Side-chain substitutions in a minibinder against phosphoglycerate mutase

The binder covers a surface of a Flavobacteriaceae phosphoglycerate mutase made of an exposed strand at the edge of a sheet, a largely hydrophobic patch beside it, and a flanking helix. All structures and binding effects described here are predicted by computation, and none has been measured in a laboratory.

Target sequence: MKITASIILLFLISSCDNTTTEKPVKKEMDFTTTTYYLIRHAEKDRTNPDDEDPNLNEEGLLRAEHWAAVFSEIKLDAVYSSNYKRTQQTAQPVARKQNLKIENYDPHKVYETDFFEKTKGKQILVVGHSNTVPVFVNHVLGQERYENIPDSIDGRLYVVTKTADQATSFILNLE

Starting binder, 63 residues: QLRIRIQNDDDDDEENIRRMIRVIKKILKPHPDITIETDDDDDDDGAEKLRKALRRFLRRRRR

Here is the predicted structure of the unmutated complex.
């Protein structure tokens, strides 16, 4: 009764563990830097506490002109303002001097829009509020770094820089 | 007298320091009378490099 010798032919596949699965080095053409400059609206008129959309007072109007001078050597690609008189008035001298229209944004819904896609690689001024400017900055940084701006501080500039992999910030307090 | 007080939490990031210096130089170019202050209790090497670079720039402007 038959004895079948099975010859097992072992294919030695050289399983080189240094596989040639080197992904092609993806040439990153996007070395762009995005810069956000963020300020709170300047001093508002406080004489009527029931006014929900006050104008700037005289100090606020002077500060808005001062911001235009601060940015005179900083070329901006766009200027954004929330839809309040005080933020629009703060943005106006900078926008006028740089021949830019003021773009509107909703500071509470901006994160649900294409804002960050549209502004990529650009230098952007964003005018907002004591409780929305730090939130914007923290969002770009991906961390909870900054608190609300104290009500007594009207000359704070946040500078936020975003690249493909990193975000950094600093504050200039202009007094 | 106008003052700039600097606040920087990424003091050891040399690229961030260079960006900061560039922005400050642009602000100061049309405003020669602005005084720069750094927080003296910030003794990081990055903060010292920033102070040194700014002092050198400010000295040149006073010529």
């Amino acid at each position: 009764m038959k004895i079948t010798a099975s010859i097992i032919l072992l294919f030695l596949i050289s399983s080189c563990d240094n596989t040639t699965t080197e992904k092609p080095v993806k040439k990153e053409m996007d070395f762009t830097t995005t810069t956000y400059y963020l300020i709170r609206h300047a001093e508002k008129d406080r004489t009527n506490p029931d006014d929900e959309d006050p104008n700037l007072n005289e100090e606020g109007l002077l500060r808005a002109e001062h911001w235009a001078a601060v940015f005179s050597e900083i070329k901006l690609d766009a200027v954004y303002s929330s839809n309040y008189k005080r933020t629009q008035q703060t943005a106006q001298p900078v926008a006028r001097k740089q021949n830019l229209k003021i773009e509107n944004y909703d500071p509470h819904k901006v994160y649900e829009t294409d804002f960050f896609e549209k502004t990529k690689g650009k230098q952007i001024l964003v005018v907002g509020h004591s409780n929305t400017v730090p939130v914007f900055v923290n969002h770009v940084l991906g961390q909870e770094r900054y608190e609300n701006i104290p009500d007594s501080i009207d000359g704070r500039l946040y500078v936020v820089t975003k690249t493909a992999d990193q975000a950094t910030s600093f504050i200039l307090n202009l007094e | 007298q106008l003052r700039i007080r600097i606040q920087n939490d990424d003091d050891d990031d040399e690229e961030n320091i260079r960006r900061m210096i560039r922005v400050i130089k642009k602000i100061l170019k049309p405003h020669p009378d602005i005084t720069i202050e750094t927080d003296d209790d910030d003794d990081d090497d990055g903060a010292e490099k920033l102070r040194k670079a700014l002092r050198r720039f400010l000295r040149r402007r006073r010529r």

The binder's first strand pairs with the target's edge strand, with backbone hydrogen bonds joining binder Arg3, Arg5 and Gln7 to target Glu175, Asn173 and Ile171. The binder's first helix lays Met20, Val23, Ile24 and Ile27 across target Phe170, Leu172 and Val70. Each step makes substitutions in the parent sequence, meaning the best binder so far, and only improvements are carried forward.

The first step changes Asp10 to Glu and Ile27 to Val, and is predicted to weaken binding. Glu10 keeps the salt bridge to target Arg145 and also reaches target Thr168 and Ser169, while Val27 still touches target Val70. The smaller valine may fill the hydrophobic patch less well, though the two effects cannot be separated.

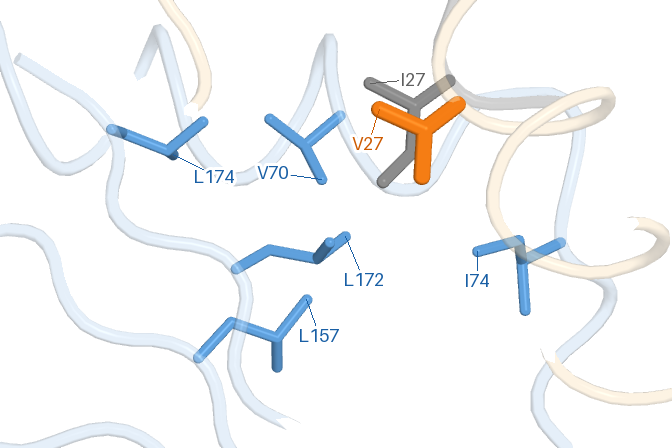
Ile27 to Val, with the old side chain in gray, the new one in orange, and target residues including Val70, Ile74 and Leu172 in blue. Each close-up shows one of several predicted models, with close polar atoms joined by dashes; some don't hold up in repeat predictions, and the text doesn't count them.

Changing Arg3 to Leu and Gln7 to Met is predicted to diminish binding greatly. In the parent sequence both residues pair with the target's edge strand, but the variant cannot be placed reliably on the target. Those hydrogen bonds use backbone atoms, so the contacts offer no clear explanation.

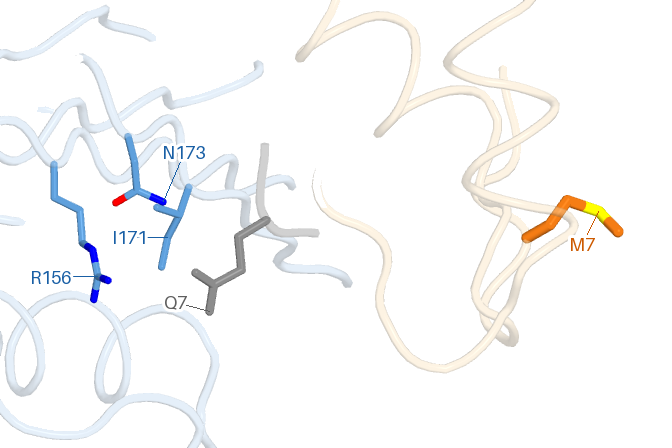
Gln7 to Met, overlaid on the parent's pose, near target Arg156, Ile171 and Asn173.

Asn16 to Tyr, in the binder's first helix, is predicted to weaken binding. Tyrosine still lies against target Thr168 but trades the hydrogen bond to it for one to the backbone of target Ser169. Elsewhere the helix gains hydrophobic contacts, while binder Leu2 leaves target His66. This mixed exchange reveals no obvious cause.

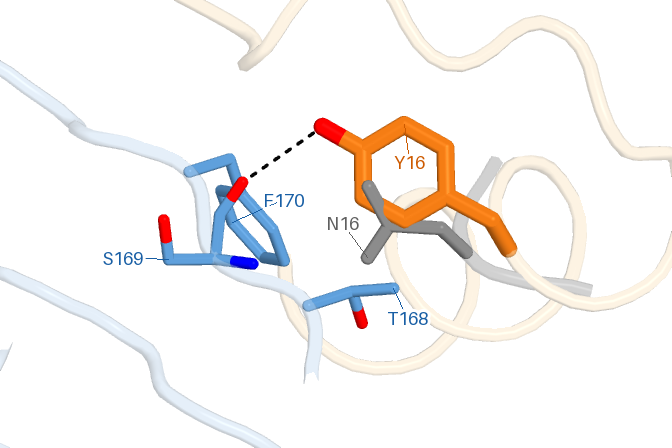
Asn16 to Tyr beside target Thr168, Ser169 and Phe170.

The next step, His31 to Phe, is predicted to strengthen binding. Histidine, in the loop after the binder's first helix, touches target Ala69 and hydrogen bonds to its backbone. Phenylalanine gives up that bond but spreads across target His66, Ala69 and Val70, and the binder shifts, bringing its Val23 against target Val159 and its Ile24 against target Phe170. A nonpolar ring seems to suit this face of the target helix better than a polar one. Phe31 joins the parent sequence.

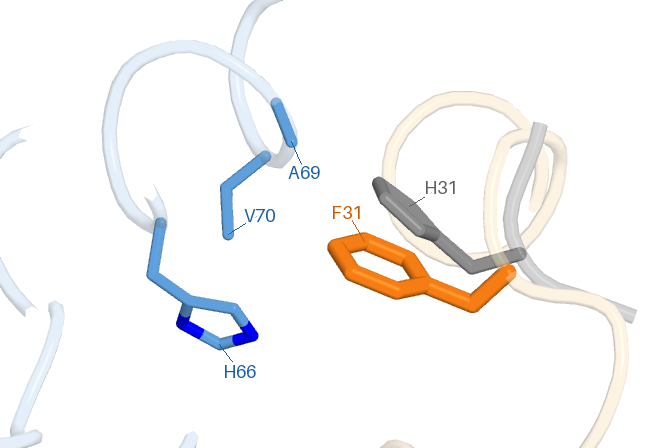
His31 to Phe beside target His66, Ala69 and Val70.

Together, Ile6 to Tyr and Ile27 to Thr are predicted to weaken binding sharply. Ile6 rests on target Leu172, which tyrosine only grazes, and Thr27 keeps target Val70 but loses target Ile74. A bulky ring on the strand and a small polar group on the helix probably both fit this hydrophobic surface poorly.

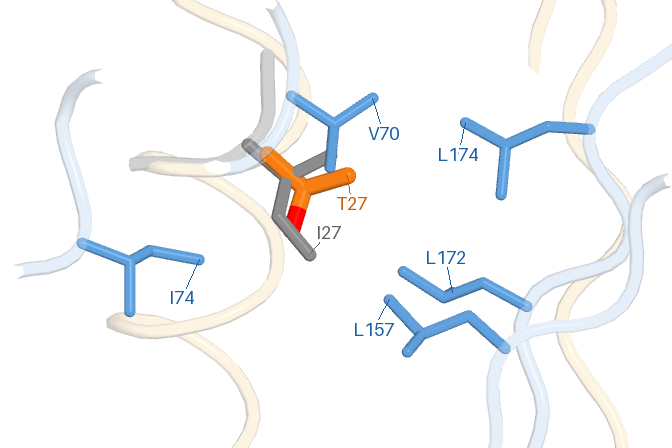
Ile27 to Thr among target Val70, Ile74, Leu157, Leu172 and Leu174.

Substituting Gln7 to Thr and Val23 to Tyr is predicted to diminish binding. Thr7 keeps the backbone pairing but loses glutamine's other contacts with target Ile171 and Asn173. Tyr23 reaches beyond valine's partners to target Thr35, Tyr37 and Thr161, yet the binder moves and its Ile27 leaves target Val70. New contacts may be worth little when they displace existing ones.

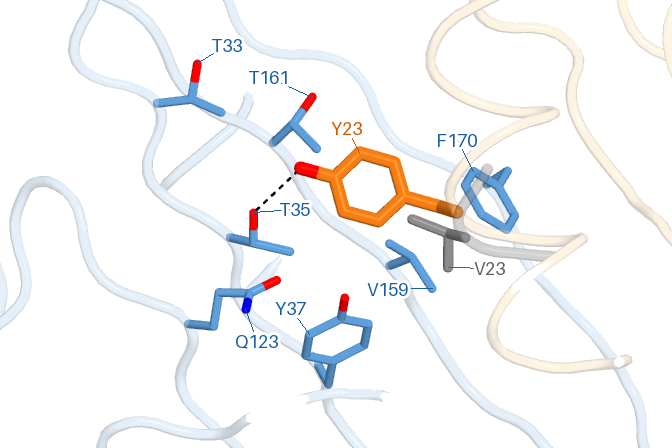
Val23 to Tyr near target Thr35, Tyr37, Val159, Thr161 and Phe170.

With Asp9 to Glu and Asp10 to Trp, predicted binding stays about the same. Glu9 preserves the salt bridge to target Arg145 but loses target Ser169, and position 10 has no lasting partner before or after. A large hydrophobic side chain apparently adds little with nothing to rest against, and neither substitution is kept.

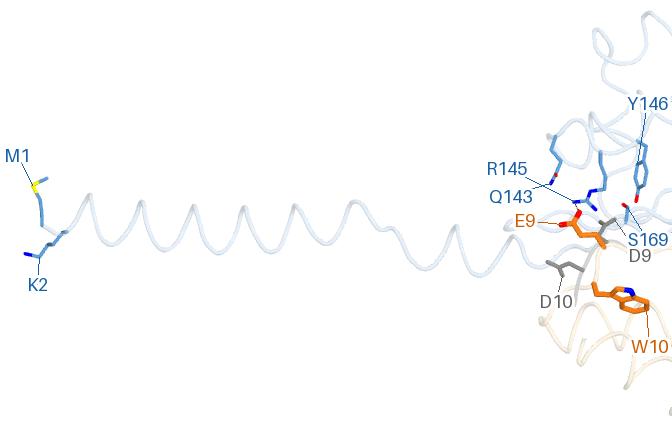
Asp9 to Glu and Asp10 to Trp, with target residues including Arg145, Tyr146 and Ser169.

Arg5 to Glu with Asp9 to Val also leaves predicted binding essentially unchanged. Glu5 keeps its backbone pairing with target Asn173 and adds a hydrogen bond to that residue. Val9 lets go of target Arg145 and Ser169, but binder Asp10 takes over the salt bridge, which may compensate.

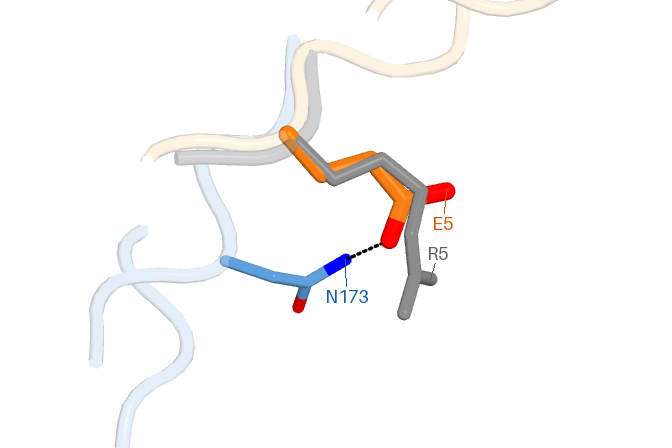
Arg5 to Glu beside target Asn173.

A step combining Arg5 to Lys and Phe31 to Tyr is predicted to weaken binding. Lys5 gains a salt bridge to target Glu175. Tyr31 hydrogen bonds to target His66 but no longer covers target Ala69 and Val70, suggesting that the added hydroxyl draws the ring out of its nonpolar seat.

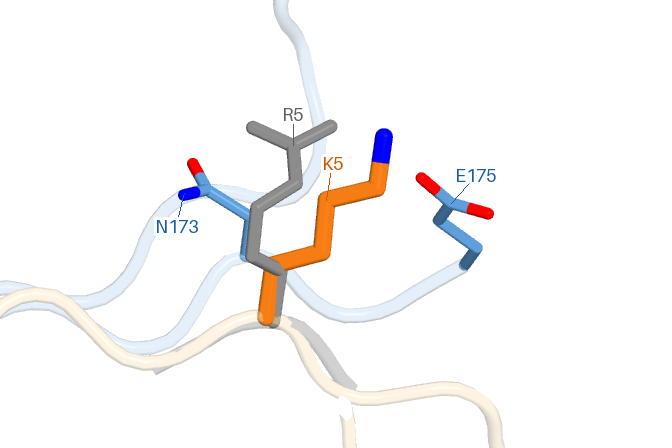
Arg5 to Lys beside target Asn173 and Glu175.

Gln1 to Arg makes no appreciable difference to predicted binding. Either residue only brushes target Glu175. An opposite charge nearby does not guarantee a salt bridge, particularly at a chain end that is probably mobile.

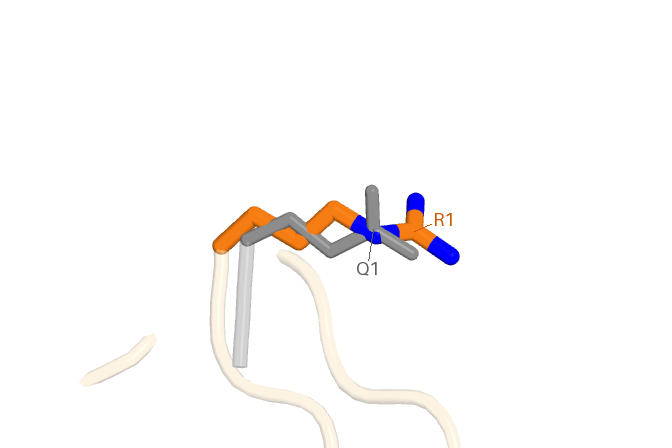
Gln1 to Arg, with no target residue close enough to be drawn.

Leu2 to Phe and Asn16 to Gly are together predicted to diminish binding. Phenylalanine touches target Leu174 as leucine does, while glycine loses the contact with target Thr168. Glycine also tends to destabilize helices, which could add to the cost.

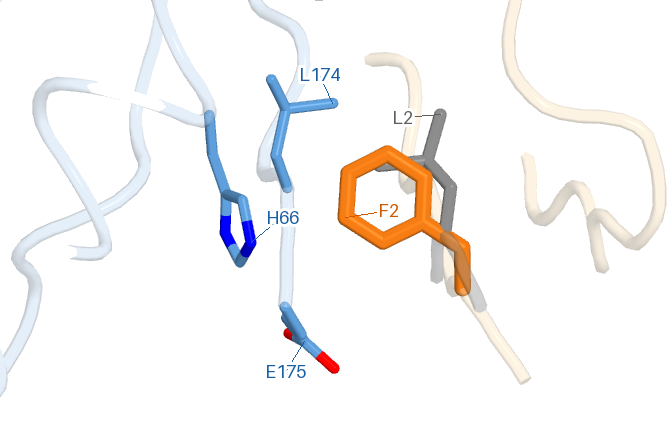
Leu2 to Phe near target His66, Leu174 and Glu175.

Changing Gln7 to Val and Ile24 to Glu is predicted to weaken binding severely. Val7 loses the hydrogen bond to target Asn173, and binder Ile6 comes away from target Leu172. Glu24 occupies isoleucine's place against target Phe170 and Leu172, where burying a charge without a partner is likely to be expensive.

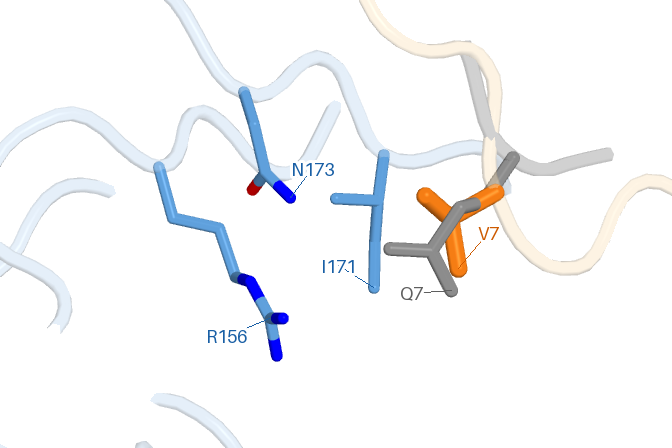
Gln7 to Val near target Arg156, Ile171 and Asn173.

On the binder's first strand, Arg5 to Ile and Gln7 to Tyr are predicted to diminish binding. Both backbone pairings survive, and Tyr7 still lies on target Ile171. Glutamine's hydrogen bond to target Asn173 is again missing, which may contribute.

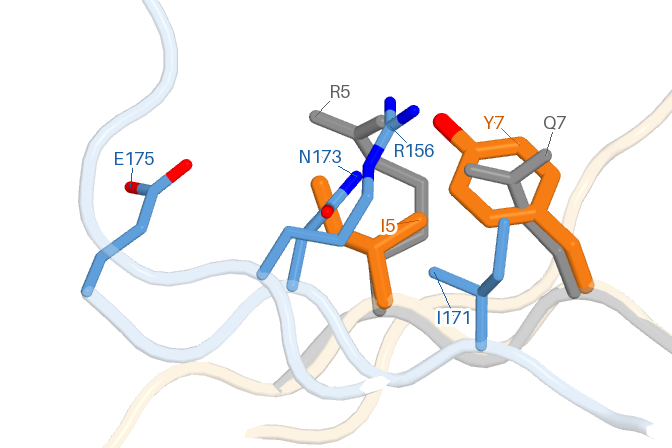
Gln7 to Tyr and Arg5 to Ile facing target Arg156, Ile171, Asn173 and Glu175.

Pairing Ile4 to Val with Asn16 to Tyr is predicted to boost binding. In a shifted pose, Val4 touches both target Leu172 and Leu174, where the parent's isoleucine touches only the latter. Tyr16 stays against target Thr168 and adds a hydrogen bond to the backbone of target Ser169. The same tyrosine is unfavorable alone in the starting binder, so either Val4 supplies the gain or the value of Tyr16 depends on its context, which now includes Phe31. Both substitutions enter the parent sequence.

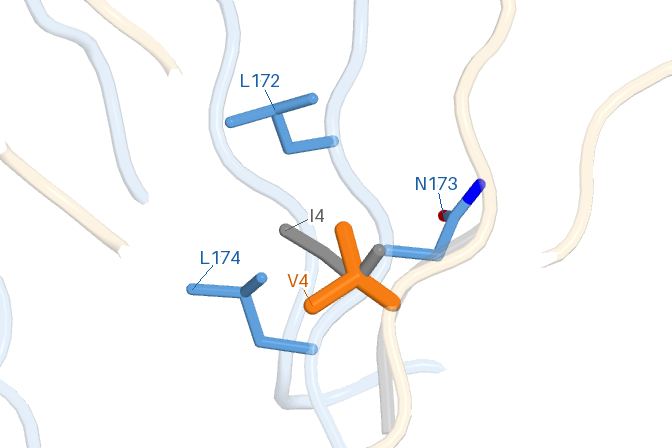
Ile4 to Val beside target Leu172, Asn173 and Leu174.

Gln7 to Glu with Ile34 to Met is predicted to weaken binding. Glu7 retains glutamine's contacts and adds a salt bridge to target Arg156, while position 34, on the binder's second strand, has no persistent contact with the target in either form. The contacts do not account for this result.

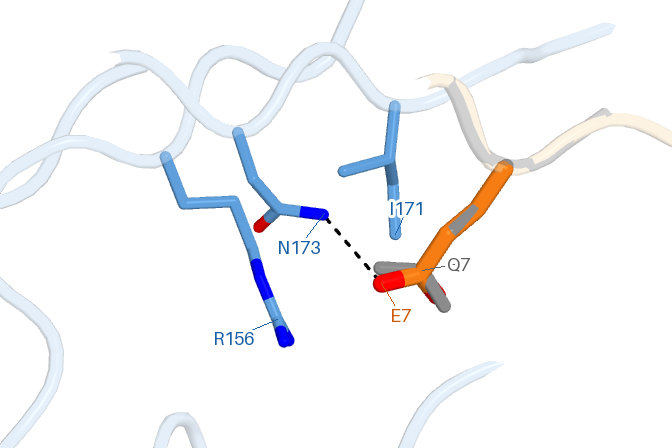
Gln7 to Glu near target Arg156, Ile171 and Asn173.

When Ile6 to Thr accompanies Gln7 to Glu, the step is predicted to diminish binding greatly. Thr6 loses target Leu172, and Glu7 leaves target Ile171 for target Arg145 and Tyr146. The strand slips by two residues, so that binder Gln1 and Arg3 pair with target Glu175 and Asn173. Since Glu7 stays in place in the previous step, Ile6 probably helps hold the strand in register.

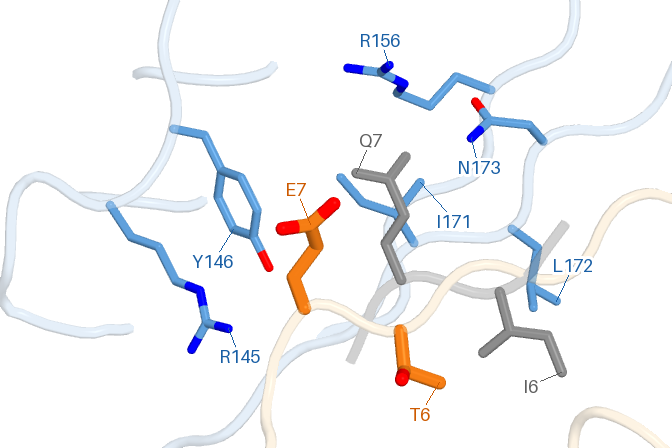
Gln7 to Glu and Ile6 to Thr, with target residues including Arg145, Tyr146, Ile171 and Leu172.

Arg5 to Gln is predicted to leave binding much as it is. Glutamine keeps the backbone pairing with target Asn173 and removes a positive charge near target Arg156, but binder Gln7 loses its hydrogen bond to target Asn173. These effects may cancel, and the parent sequence retains Arg5.

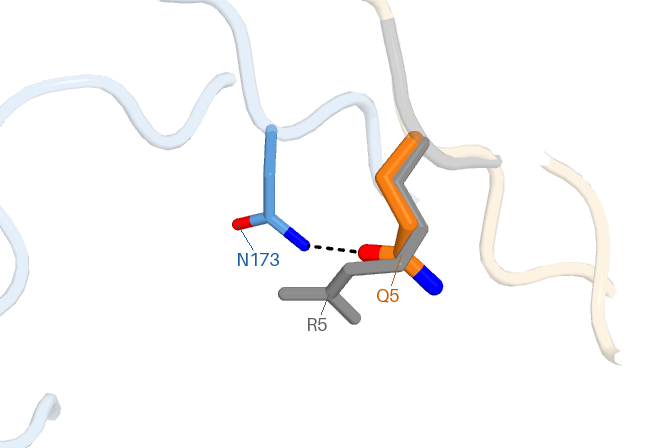
Arg5 to Gln beside target Asn173.

Ile24 to Trp is predicted to weaken binding drastically. Isoleucine nestles against target Phe170 and Leu172, whereas the tryptophan variant has no dependable bound arrangement. Its large ring is probably too bulky for the space between helix and sheet.

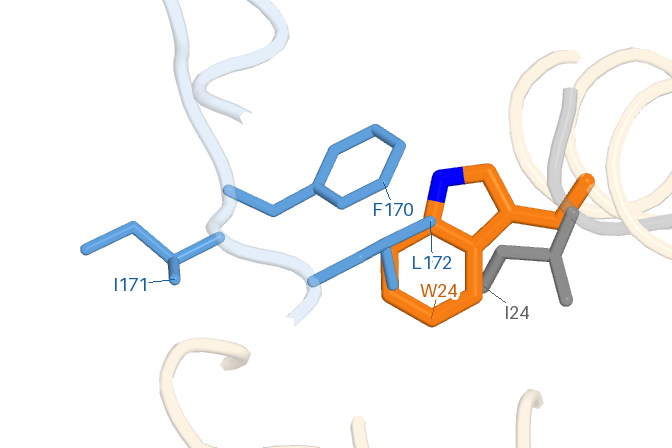
Ile24 to Trp, overlaid on the parent's pose, near target Phe170, Ile171 and Leu172.

The best design overall carries Ile4 to Val, Asn16 to Tyr and His31 to Phe. Together these are predicted to strengthen binding greatly over the starting binder, and the interface is modelled with confidence.

Final binder: QLRVRIQNDDDDDEEYIRRMIRVIKKILKPFPDITIETDDDDDDDGAEKLRKALRRFLRRRRR

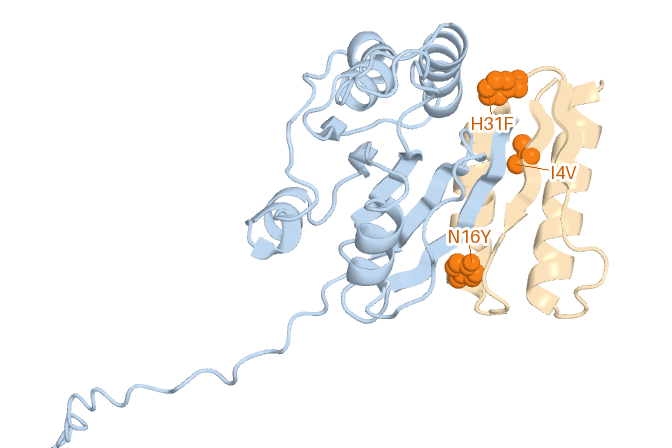
The whole final complex, with the target in pale blue, the binder in pale orange, and side chains that differ from the start as orange spheres.

The predictions favor a binder that pairs its backbone at positions 3, 5 and 7 with target Glu175, Asn173 and Ile171, and sets branched hydrophobic side chains, Val4 and Ile6, over target Leu172 and Leu174. Glutamine is the safest choice at binder position 7, although every replacement there comes with a second substitution. Along the binder's helix, Met20, Val23, Ile24 and Ile27 supply moderately sized nonpolar groups for the patch around target Phe170, Leu172 and Val70. Binder Phe31, against target His66, Ala69 and Val70, is the one gain traced to a single substitution, while Tyr16 is supported only alongside Val4 and Phe31.

At the rim, binder Asp9 and Lys29 form salt bridges with target Arg145 and Glu73, and binder positions 1, 5, 9 and 10 accept some changes with little predicted effect. The predictions argue against charge or great bulk at binder position 24 and, on the evidence of paired substitutions, against polar residues at 6, smaller ones at 27, glycine at 16, and tyrosine at 23 or 31. They favor a close hydrophobic fit beside an intact strand pairing over extra hydrogen bonds or salt bridges gained at its expense.